# Mutating a nanobody against a bacterial thioredoxin domain-containing protein

The target was a bacterial thioredoxin domain-containing protein, or possibly one domain of it: MRTPTALSLLLLGLSPLTWACKSEPPPAYVRLQGTAPTVADAPPSRALLIVFWASWCPPCRQETPQLVALAQAPPEDLQVVVFSHDETPQAVESFFKGPPPAPLHLRLDVDKRAGDAFGVDQLPVSVLLVDGRQVARFSGPREWDAGAMRRLLERLIREPPPSAPRPLD

The starting nanobody, numbered sequentially rather than by an antibody scheme, was: EVQLVESGGGLVQAGESLRLSCAASGSDSEFAMAGWYRQPPGKQREGVAAIYFDDDTWYAESVKGRFAISKANAKNTVYLQMNSLRPEDTAVYYCKVFIGSRFYWGQGTQVTVSS

This is the structural model for those sequences.
């Protein structure tokens, strides 16, 4: 008989989050089915710009200088988080000639779990979360540091889009 | 529309070689990334090798020194030279490419290595 029937009552005992409600609900991508622990390590923020990217991707490379500029001086309450589809940290470090800039909060999406959860089949793709809701999706490169783009992000963060109007109203 | 045509699979004896090809049509853009994945019988799909726009390469540890990836930009084609084949290399091989802003997958080609 090789059936280990070890039941551990301790697995169920302690983790109702009845007293862990001191922060806003995590963004939807943080609660992906299975694990997404690298996203959970991002600093708390009311708004998150999640960027799917790779160092070898030409349109990703095109937007990177402006993405860095945005991340270094972001609108109020915005954090940038980059999920890289590179195979190794060394590929990312080669592109940046050193560690990636800290404000990008860059991590590898080696298993593509975050990309799959957001339906990513092209690069770059950026998703803006505000108060745990996806409020915008940007396919393709953007001029992130341009005044018009900064004003758009500020408006979406300050006044996230309302629910769609009811058809009979 | 981008279309991928894979070729070069088949049945071989252990220790022999095969060369896989994957040609892309329907785009003026070159590969930013092109690579090969494989799915062995009853297992998850796994990466085998990749080549990038700057000719940098990546290989899975299990194939280093036996497999070589290359590309011909003028033909928009990626190749996988598979030497010293082993029965554990038996799998369906898929090419995956990044062109423009999108990923594309081939339909797969069977490689069978008998002992």
């Amino acid at each position: 008989m090789r059936t280990p029937t070890a039941l551990s009552l301790l697995l169920l005992g302690l983790s109702p989050l009845t007293w862990a409600c001191k922060s806003e609900p995590p963004p939807a991508y943080v609660r992906l089915q299975g694990t997404a622990p690298t996203v959970a390590d991002a600093p708390p923020s009311r708004a998150l710009l999640i960027v799917f990217w790779a160092s070898w991707c030409p349109p990703c490379r095109q937007e990177t200088p402006q993405l860095v500029a945005l991340a270094q001086a972001p609108p109020e309450d915005l954090q940038v988080v980059v999920f890289s589809h590179d195979e190794t940290p060394q590929a990312v470090e080669s592109f940046f000639k050193g560690p990636p800039p800290a404000p990008l909060h860059l991590r590898l999406d080696v298993d593509k779990r975050a990309g799959d959860a957001f339906g990513v089949d092209q690069l770059p793709v950026s998703v803006l979360l505000v108060d745990g809701r996806q409020v915008a999706r940007f396919s393709g490169p953007r001029e992130w540091d341009a005044g018009a783009m900064r004003r758009l992000l500020e408006r979406l963060i300050r006044e996230p889009p309302p629910s769609a109007p009811r058809p009979l109203d | 529309e981008v279309q991928l045509v894979e070729s070069g699979g088949g049945l071989v004896q252990a220790g022999e070689s095969l060369r896989l090809s994957c040609a892309a049509s329907g785009s003026d853009s070159e590969f930013a990334m092109a690579g090969w994945y494989r799915q062995p019988p009853g297992k998850q799909r796994e990466g085998v090798a990749a080549i990038y726009f700057d000719d940098d390469t990546w290989y899975a540890e299990s194939v280093k020194g036996r497999f070589a990836i290359s590309k011909a930009n003028a033909k928009n084609t990626v190749y996988l030279q598979m030497n010293s084949l082993r029965p554990e290399d038996t799998a369906v091989y898929y090419c995956k490419v990044f062109i423009g802003s999108r990923f594309y997958w081939g339909q797969g080609t069977q490689v069978t290595v008998s002992s």

All complexes here were modeled, and every binding outcome was predicted from them rather than measured.

1. The first mutant carried A32S in the binder's CDR1, where the alanine rested against target P58. It underperformed the starting design by a wide margin in silico. No reliable binding pose emerged. Serine adds only a hydroxyl, so this spot beside a nonpolar proline ring may have had little tolerance for extra polarity or size.

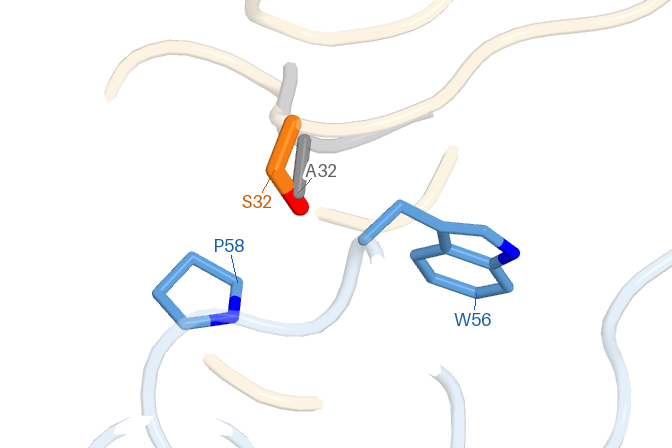
A32S overlaid on the earlier pose, with the old side chain in gray, the new one in orange, and target W56 and P58 in blue. Each close-up shows one of several predicted models, with close polar atoms joined by dashes; the description keeps to bonds found in a majority of the models.

2. F53W enlarged a CDR2 ring that lay against W56, a tryptophan in one of the target's loops. The mutant was a far poorer predicted binder than the starting design. It could not be placed on the target with confidence, perhaps because the double ring did not fit the space that phenylalanine had occupied.

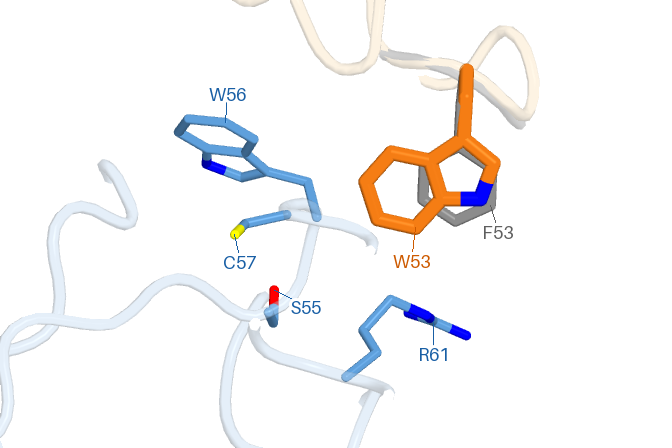
F53W overlaid on the earlier pose, near target S55, W56, C57 and R61.

3. F53D/R102N changed the same W56-facing phenylalanine along with a CDR3 arginine, which formed a salt bridge with target D121 and touched Q122. The pair was predicted to be strongly deleterious, and the modeled complex became uncertain. Losing the aromatic ring, the positive charge or both could have been responsible.

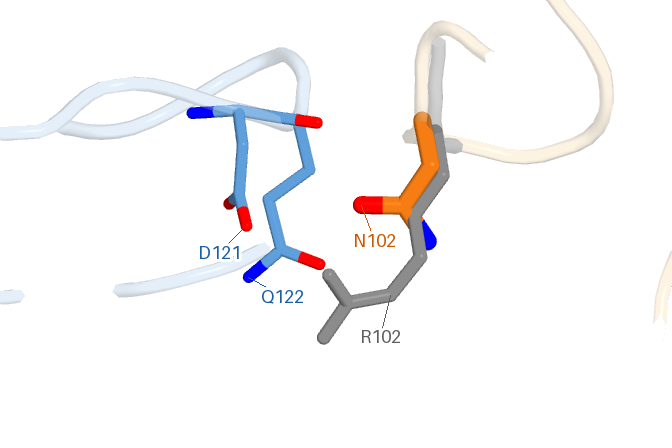
R102N overlaid on the earlier pose, beside target D121 and Q122.

4. D56S replaced a binder aspartate in CDR2 that made no consistent contact with the target. This mutant outperformed the starting design in silico and became the current lead. The serine made no consistent contact either, so the contacts did not explain the gain. Removing a negative charge may have helped indirectly.

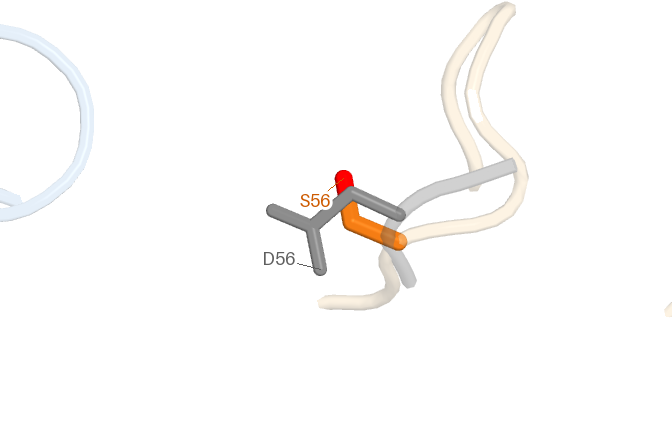
D56S on the binder, with no target residue close enough to be drawn.

5. With D56S carried forward, F98L altered a CDR3 residue that touched target W56, C57 and L123. It was a much poorer predicted binder than the current lead and had no dependable pose. Leucine is also hydrophobic, which suggested that this patch needed the size or flat face of the ring as well.

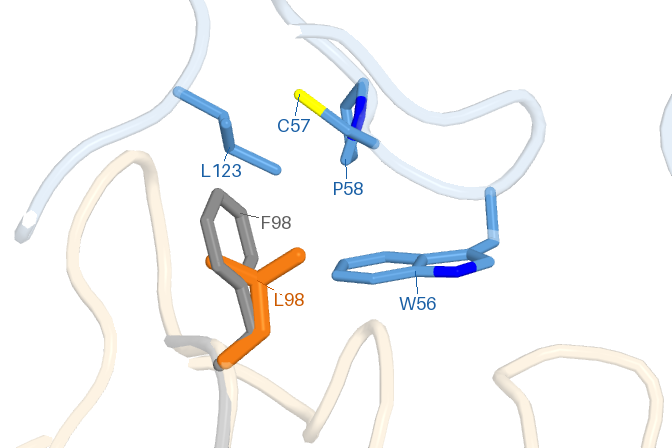
F98L overlaid on the earlier pose, among target W56, C57, P58 and L123.

6. F103L made the same swap at another CDR3 phenylalanine, which contacted target W56, D121 and L123 and shared a backbone hydrogen bond with D121. The mutation was predicted to be highly deleterious. Leucine kept the backbone bond and the contacts with D121 and L123, but it lost target W56 and the pose shifted. The ring had probably helped position the binder by spanning two target loops.

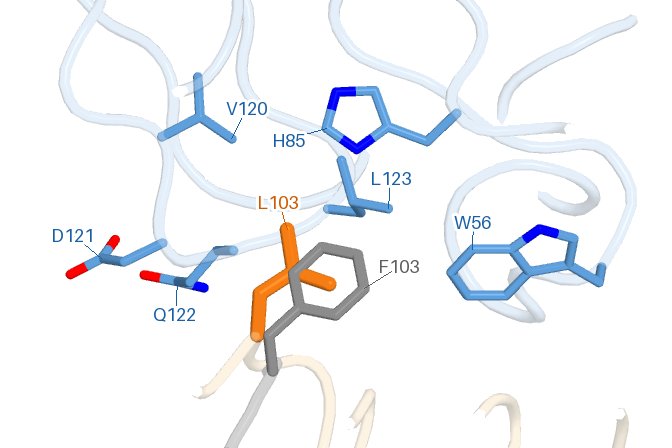
F103L with target W56, H85, D121 and L123.

7. F98R put an arginine in place of the binder ring that met target W56, C57 and L123. In silico, it badly underperformed the current lead. No convincing complex formed, plausibly because burying a charge against these largely nonpolar side chains was costly.

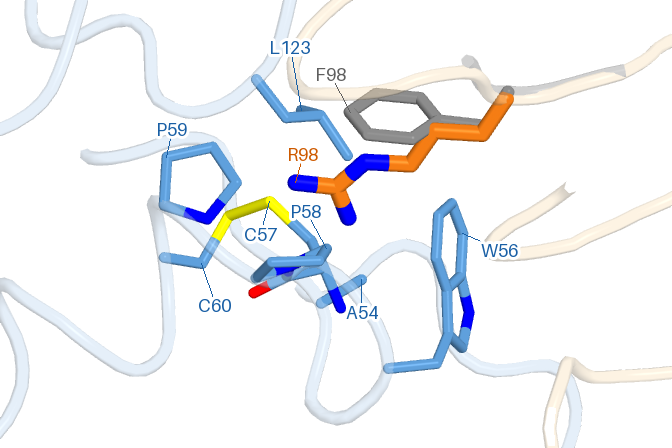
F98R overlaid on the earlier pose, near target W56, C57, C60 and L123.

8. F98I/S101Y paired another replacement of that ring with a change at binder S101, whose backbone hydrogen-bonded to the backbone of target L123. The result was a far poorer predicted binder with no well-defined pose. Given the two earlier mutations at binder F98, losing the ring may have been enough, and the effect of S101Y alone remained unknown.

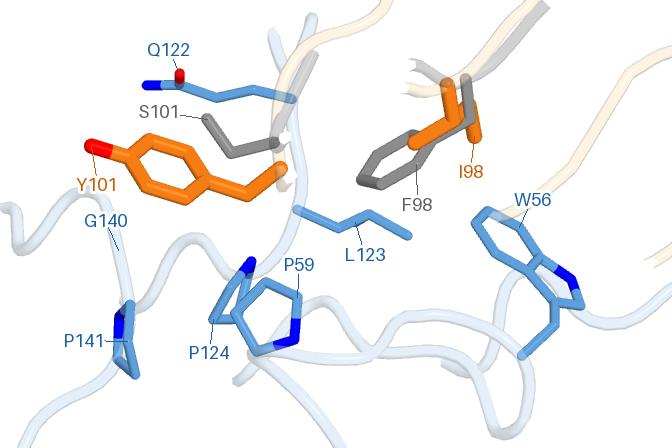
F98I/S101Y with target residues including W56, P59, Q122 and L123.

9. Y52W enlarged a CDR2 tyrosine that leaned on target W56. It was predicted to be severely deleterious. The tryptophan kept that contact and also reached target E87, while binder F103 stopped packing against target D121. The bulkier ring may have disturbed the fit elsewhere in the interface.

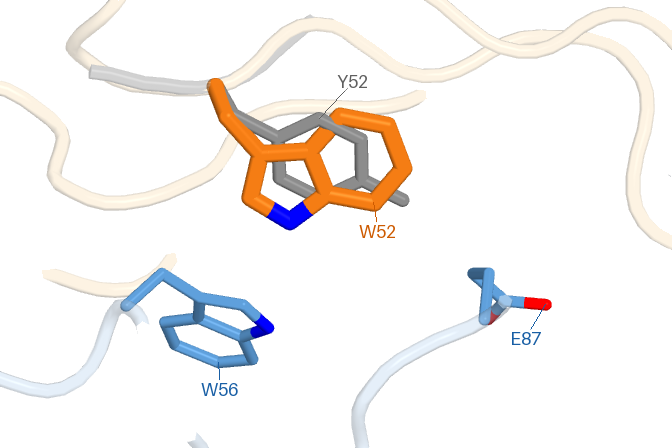
Y52W beside target W56 and E87, with the old binder overlaid on the new pose.

10. A32Y/Y52G put a large ring where the binder's alanine met target P58 and removed a ring that touched target W56. The double mutant greatly underperformed the current lead in silico, and its position on the target was unresolved. Crowding at binder position 32 and a gap at 52 were both plausible causes, but they could not be separated.

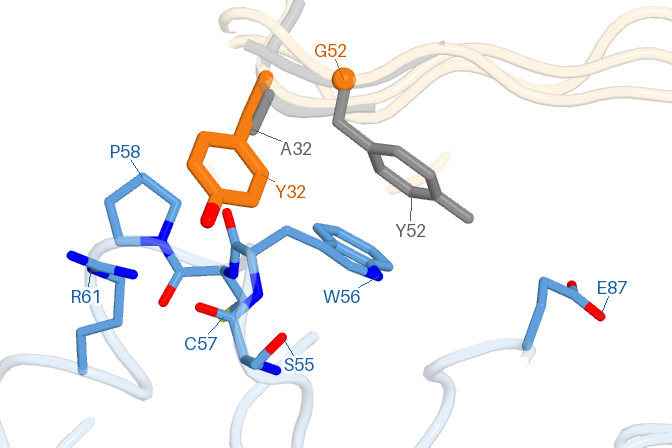
A32Y/Y52G overlaid on the earlier pose, near target W56, P58, R61 and E87.

11. W58R exchanged a CDR2 tryptophan that lay against target E87 for arginine. This mutant was a poorer predicted binder than the current lead. The arginine still touched E87 but formed no salt bridge, despite the opposite charges. The broad tryptophan ring probably offered a better packing surface.

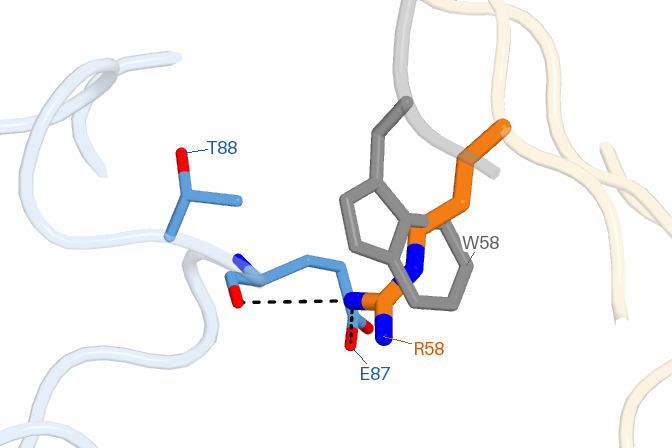
W58R next to target E87 and T88.

12. F103V placed a short, branched side chain where the binder's phenylalanine contacted target W56, D121 and L123. The change was predicted to be strongly deleterious. It yielded no trustworthy pose, consistent with the idea from F103L that smaller aliphatic residues could not span this site.

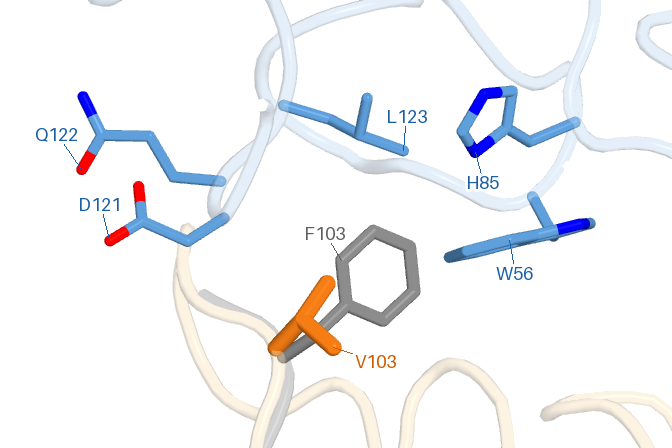
F103V with target W56, H85, D121, Q122 and L123.

13. E30G/F103Y removed a CDR1 glutamate that had no lasting target contact and added a hydroxyl to the ring facing target W56, D121 and L123. The mutant outperformed the current lead in silico and replaced it. Binder Y103 kept the phenylalanine's interactions while also touching and hydrogen-bonding to target H85, and binder A32 gained a contact with target W56. An intact ring with a new polar partner was a plausible explanation, although neither mutation was tested alone and E30G may have contributed.

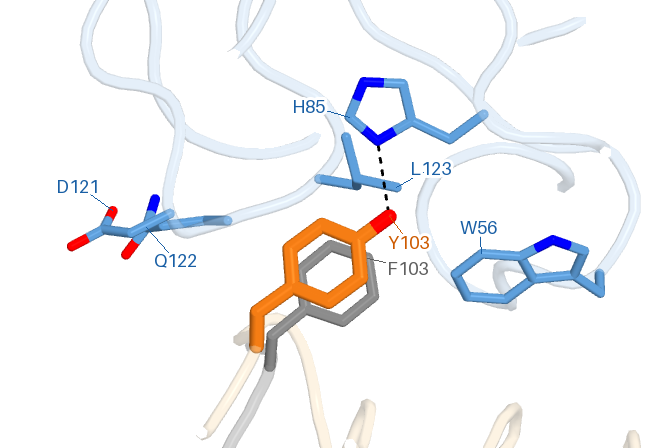
F103Y with target W56, H85, D121, Q122 and L123.

14. On the E30G/D56S/F103Y background, Y52R replaced the CDR2 tyrosine resting against target W56. It was predicted to be roughly neutral and was not kept. The arginine still touched W56 and formed salt bridges with target D86 and E87, while the backbone of binder G47 gained a hydrogen bond to target D111. These additions may only have offset the loss of the ring and the cost of pulling charged groups out of water.

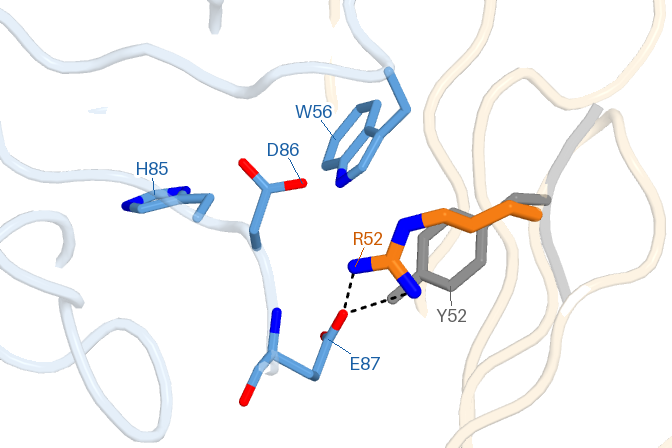
Y52R near target W56, H85, D86 and E87.

15. Y52W was tried again, now on the updated lead, where the tyrosine still contacted target W56. Once more it gave a much poorer predicted binder. The tryptophan touched target W56 and E87, binder Q44 and R45 gained contacts with target R113, and binder G47 bonded to target D111. However, binder F53 lost its contact with target W56. On both backgrounds, the larger ring seemed to come at the expense of another aromatic residue's packing.

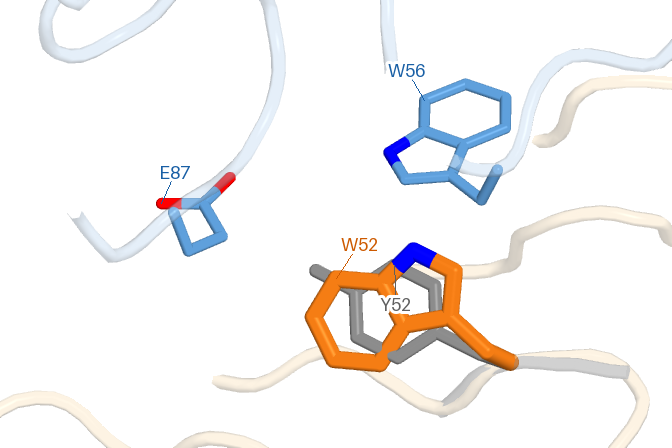
Y52W with target W56 and E87, the old binder again overlaid on the new pose.

16. R102L removed the CDR3 arginine that formed a salt bridge with target D121 and both touched and hydrogen-bonded to Q122. The mutant underperformed the current lead in silico. Leucine stayed against Q122 but made neither polar interaction, suggesting that the arginine's charged tip mattered here.

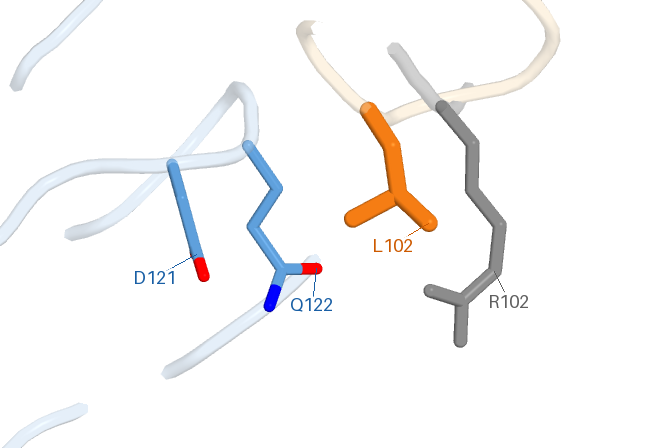
R102L beside target D121 and Q122.

17. M33Y put a tyrosine in place of a CDR1 methionine that touched target W56. It was predicted to be beneficial, and the mutant became the current lead. The tyrosine kept the W56 contact and added packing and a hydrogen bond with target K112. Elsewhere, binder Y37 met target D111, the backbone of binder G47 bonded to D111, and binder K96 touched target K112. A rigid ring with a polar tip likely helped the binder engage this additional loop.

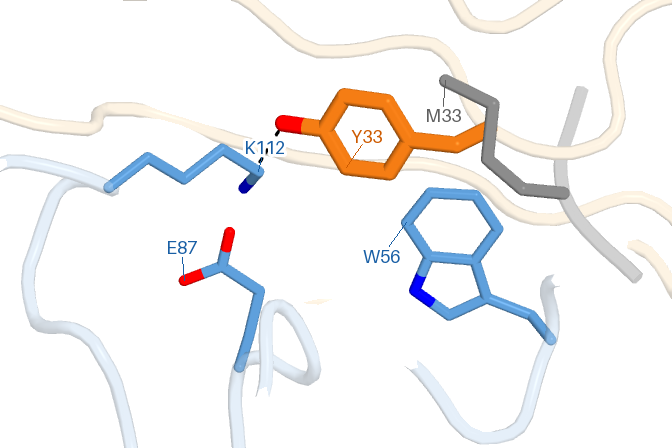
M33Y with target W56, E87 and K112.

18. F53Y added a hydroxyl to the CDR2 phenylalanine lying against target W56. In silico, it performed about as well as the current lead, and it was not carried forward. The tyrosine kept the same contact and gained none. Taken with F53W, this suggested room for a small addition at the ring's tip but not for a wider ring.

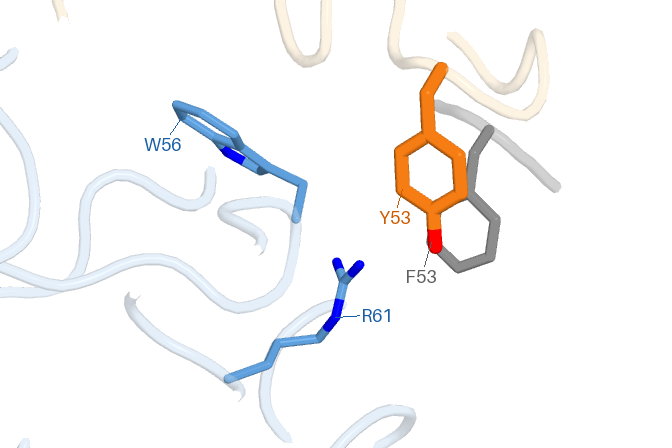
F53Y near target W56 and R61.

The best design overall was mutant 17, which carried E30G/M33Y/D56S/F103Y. It was a far better predicted binder than the starting nanobody, and its interface was modeled with confidence.

Its sequence was: EVQLVESGGGLVQAGESLRLSCAASGSDSGFAYAGWYRQPPGKQREGVAAIYFDDSTWYAESVKGRFAISKANAKNTVYLQMNSLRPEDTAVYYCKVFIGSRYYWGQGTQVTVSS

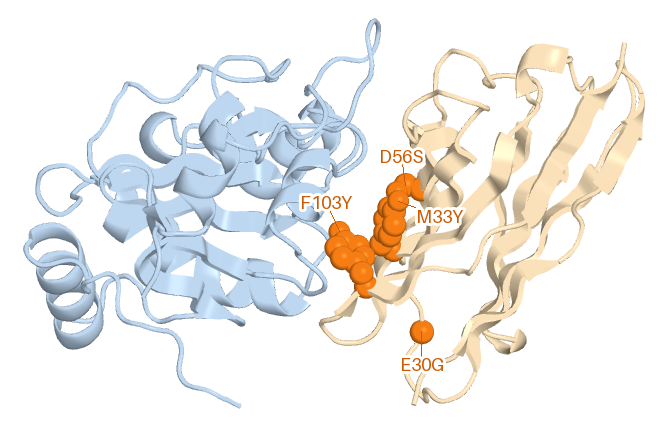
The final complex, with the target in pale blue, the binder in pale orange and the side chains changed from the start as orange spheres.

Taken together, the predictions favored a binder that surrounded target W56 with aromatic rings, supplied by Y33, Y52, F53, F98 and Y103, with a small alanine at 32. Binder position 98 did best as phenylalanine, which also covered target C57 and L123. Tyrosines at 33 and 103 combined ring packing with hydrogen bonds to target K112 and H85, respectively, though the gain at 103 was seen only alongside E30G. Position 53 accepted phenylalanine or tyrosine, and 52 accepted tyrosine or arginine.

Around that core, the favored design joined the backbones of binder S101 and Y103 to those of target L123 and D121. It kept an arginine at 102 for the salt bridge to D121 and a tryptophan at 58 against target E87. The binder's framework residues Y37, Q44, R45 and G47 met the target's D111–D116 stretch, and serine was preferred to aspartate at binder position 56 despite having no regular contact.

The predictions argued against aliphatic replacements at binder positions 98 and 103, arginine at 98 or 58, tryptophan at 52 or 53, serine at 32, and loss of the charge at 102. Extra contacts alone did not ensure a better predicted binder. The interface changes that were kept preserved the packing around target W56 while reaching a nearby polar partner.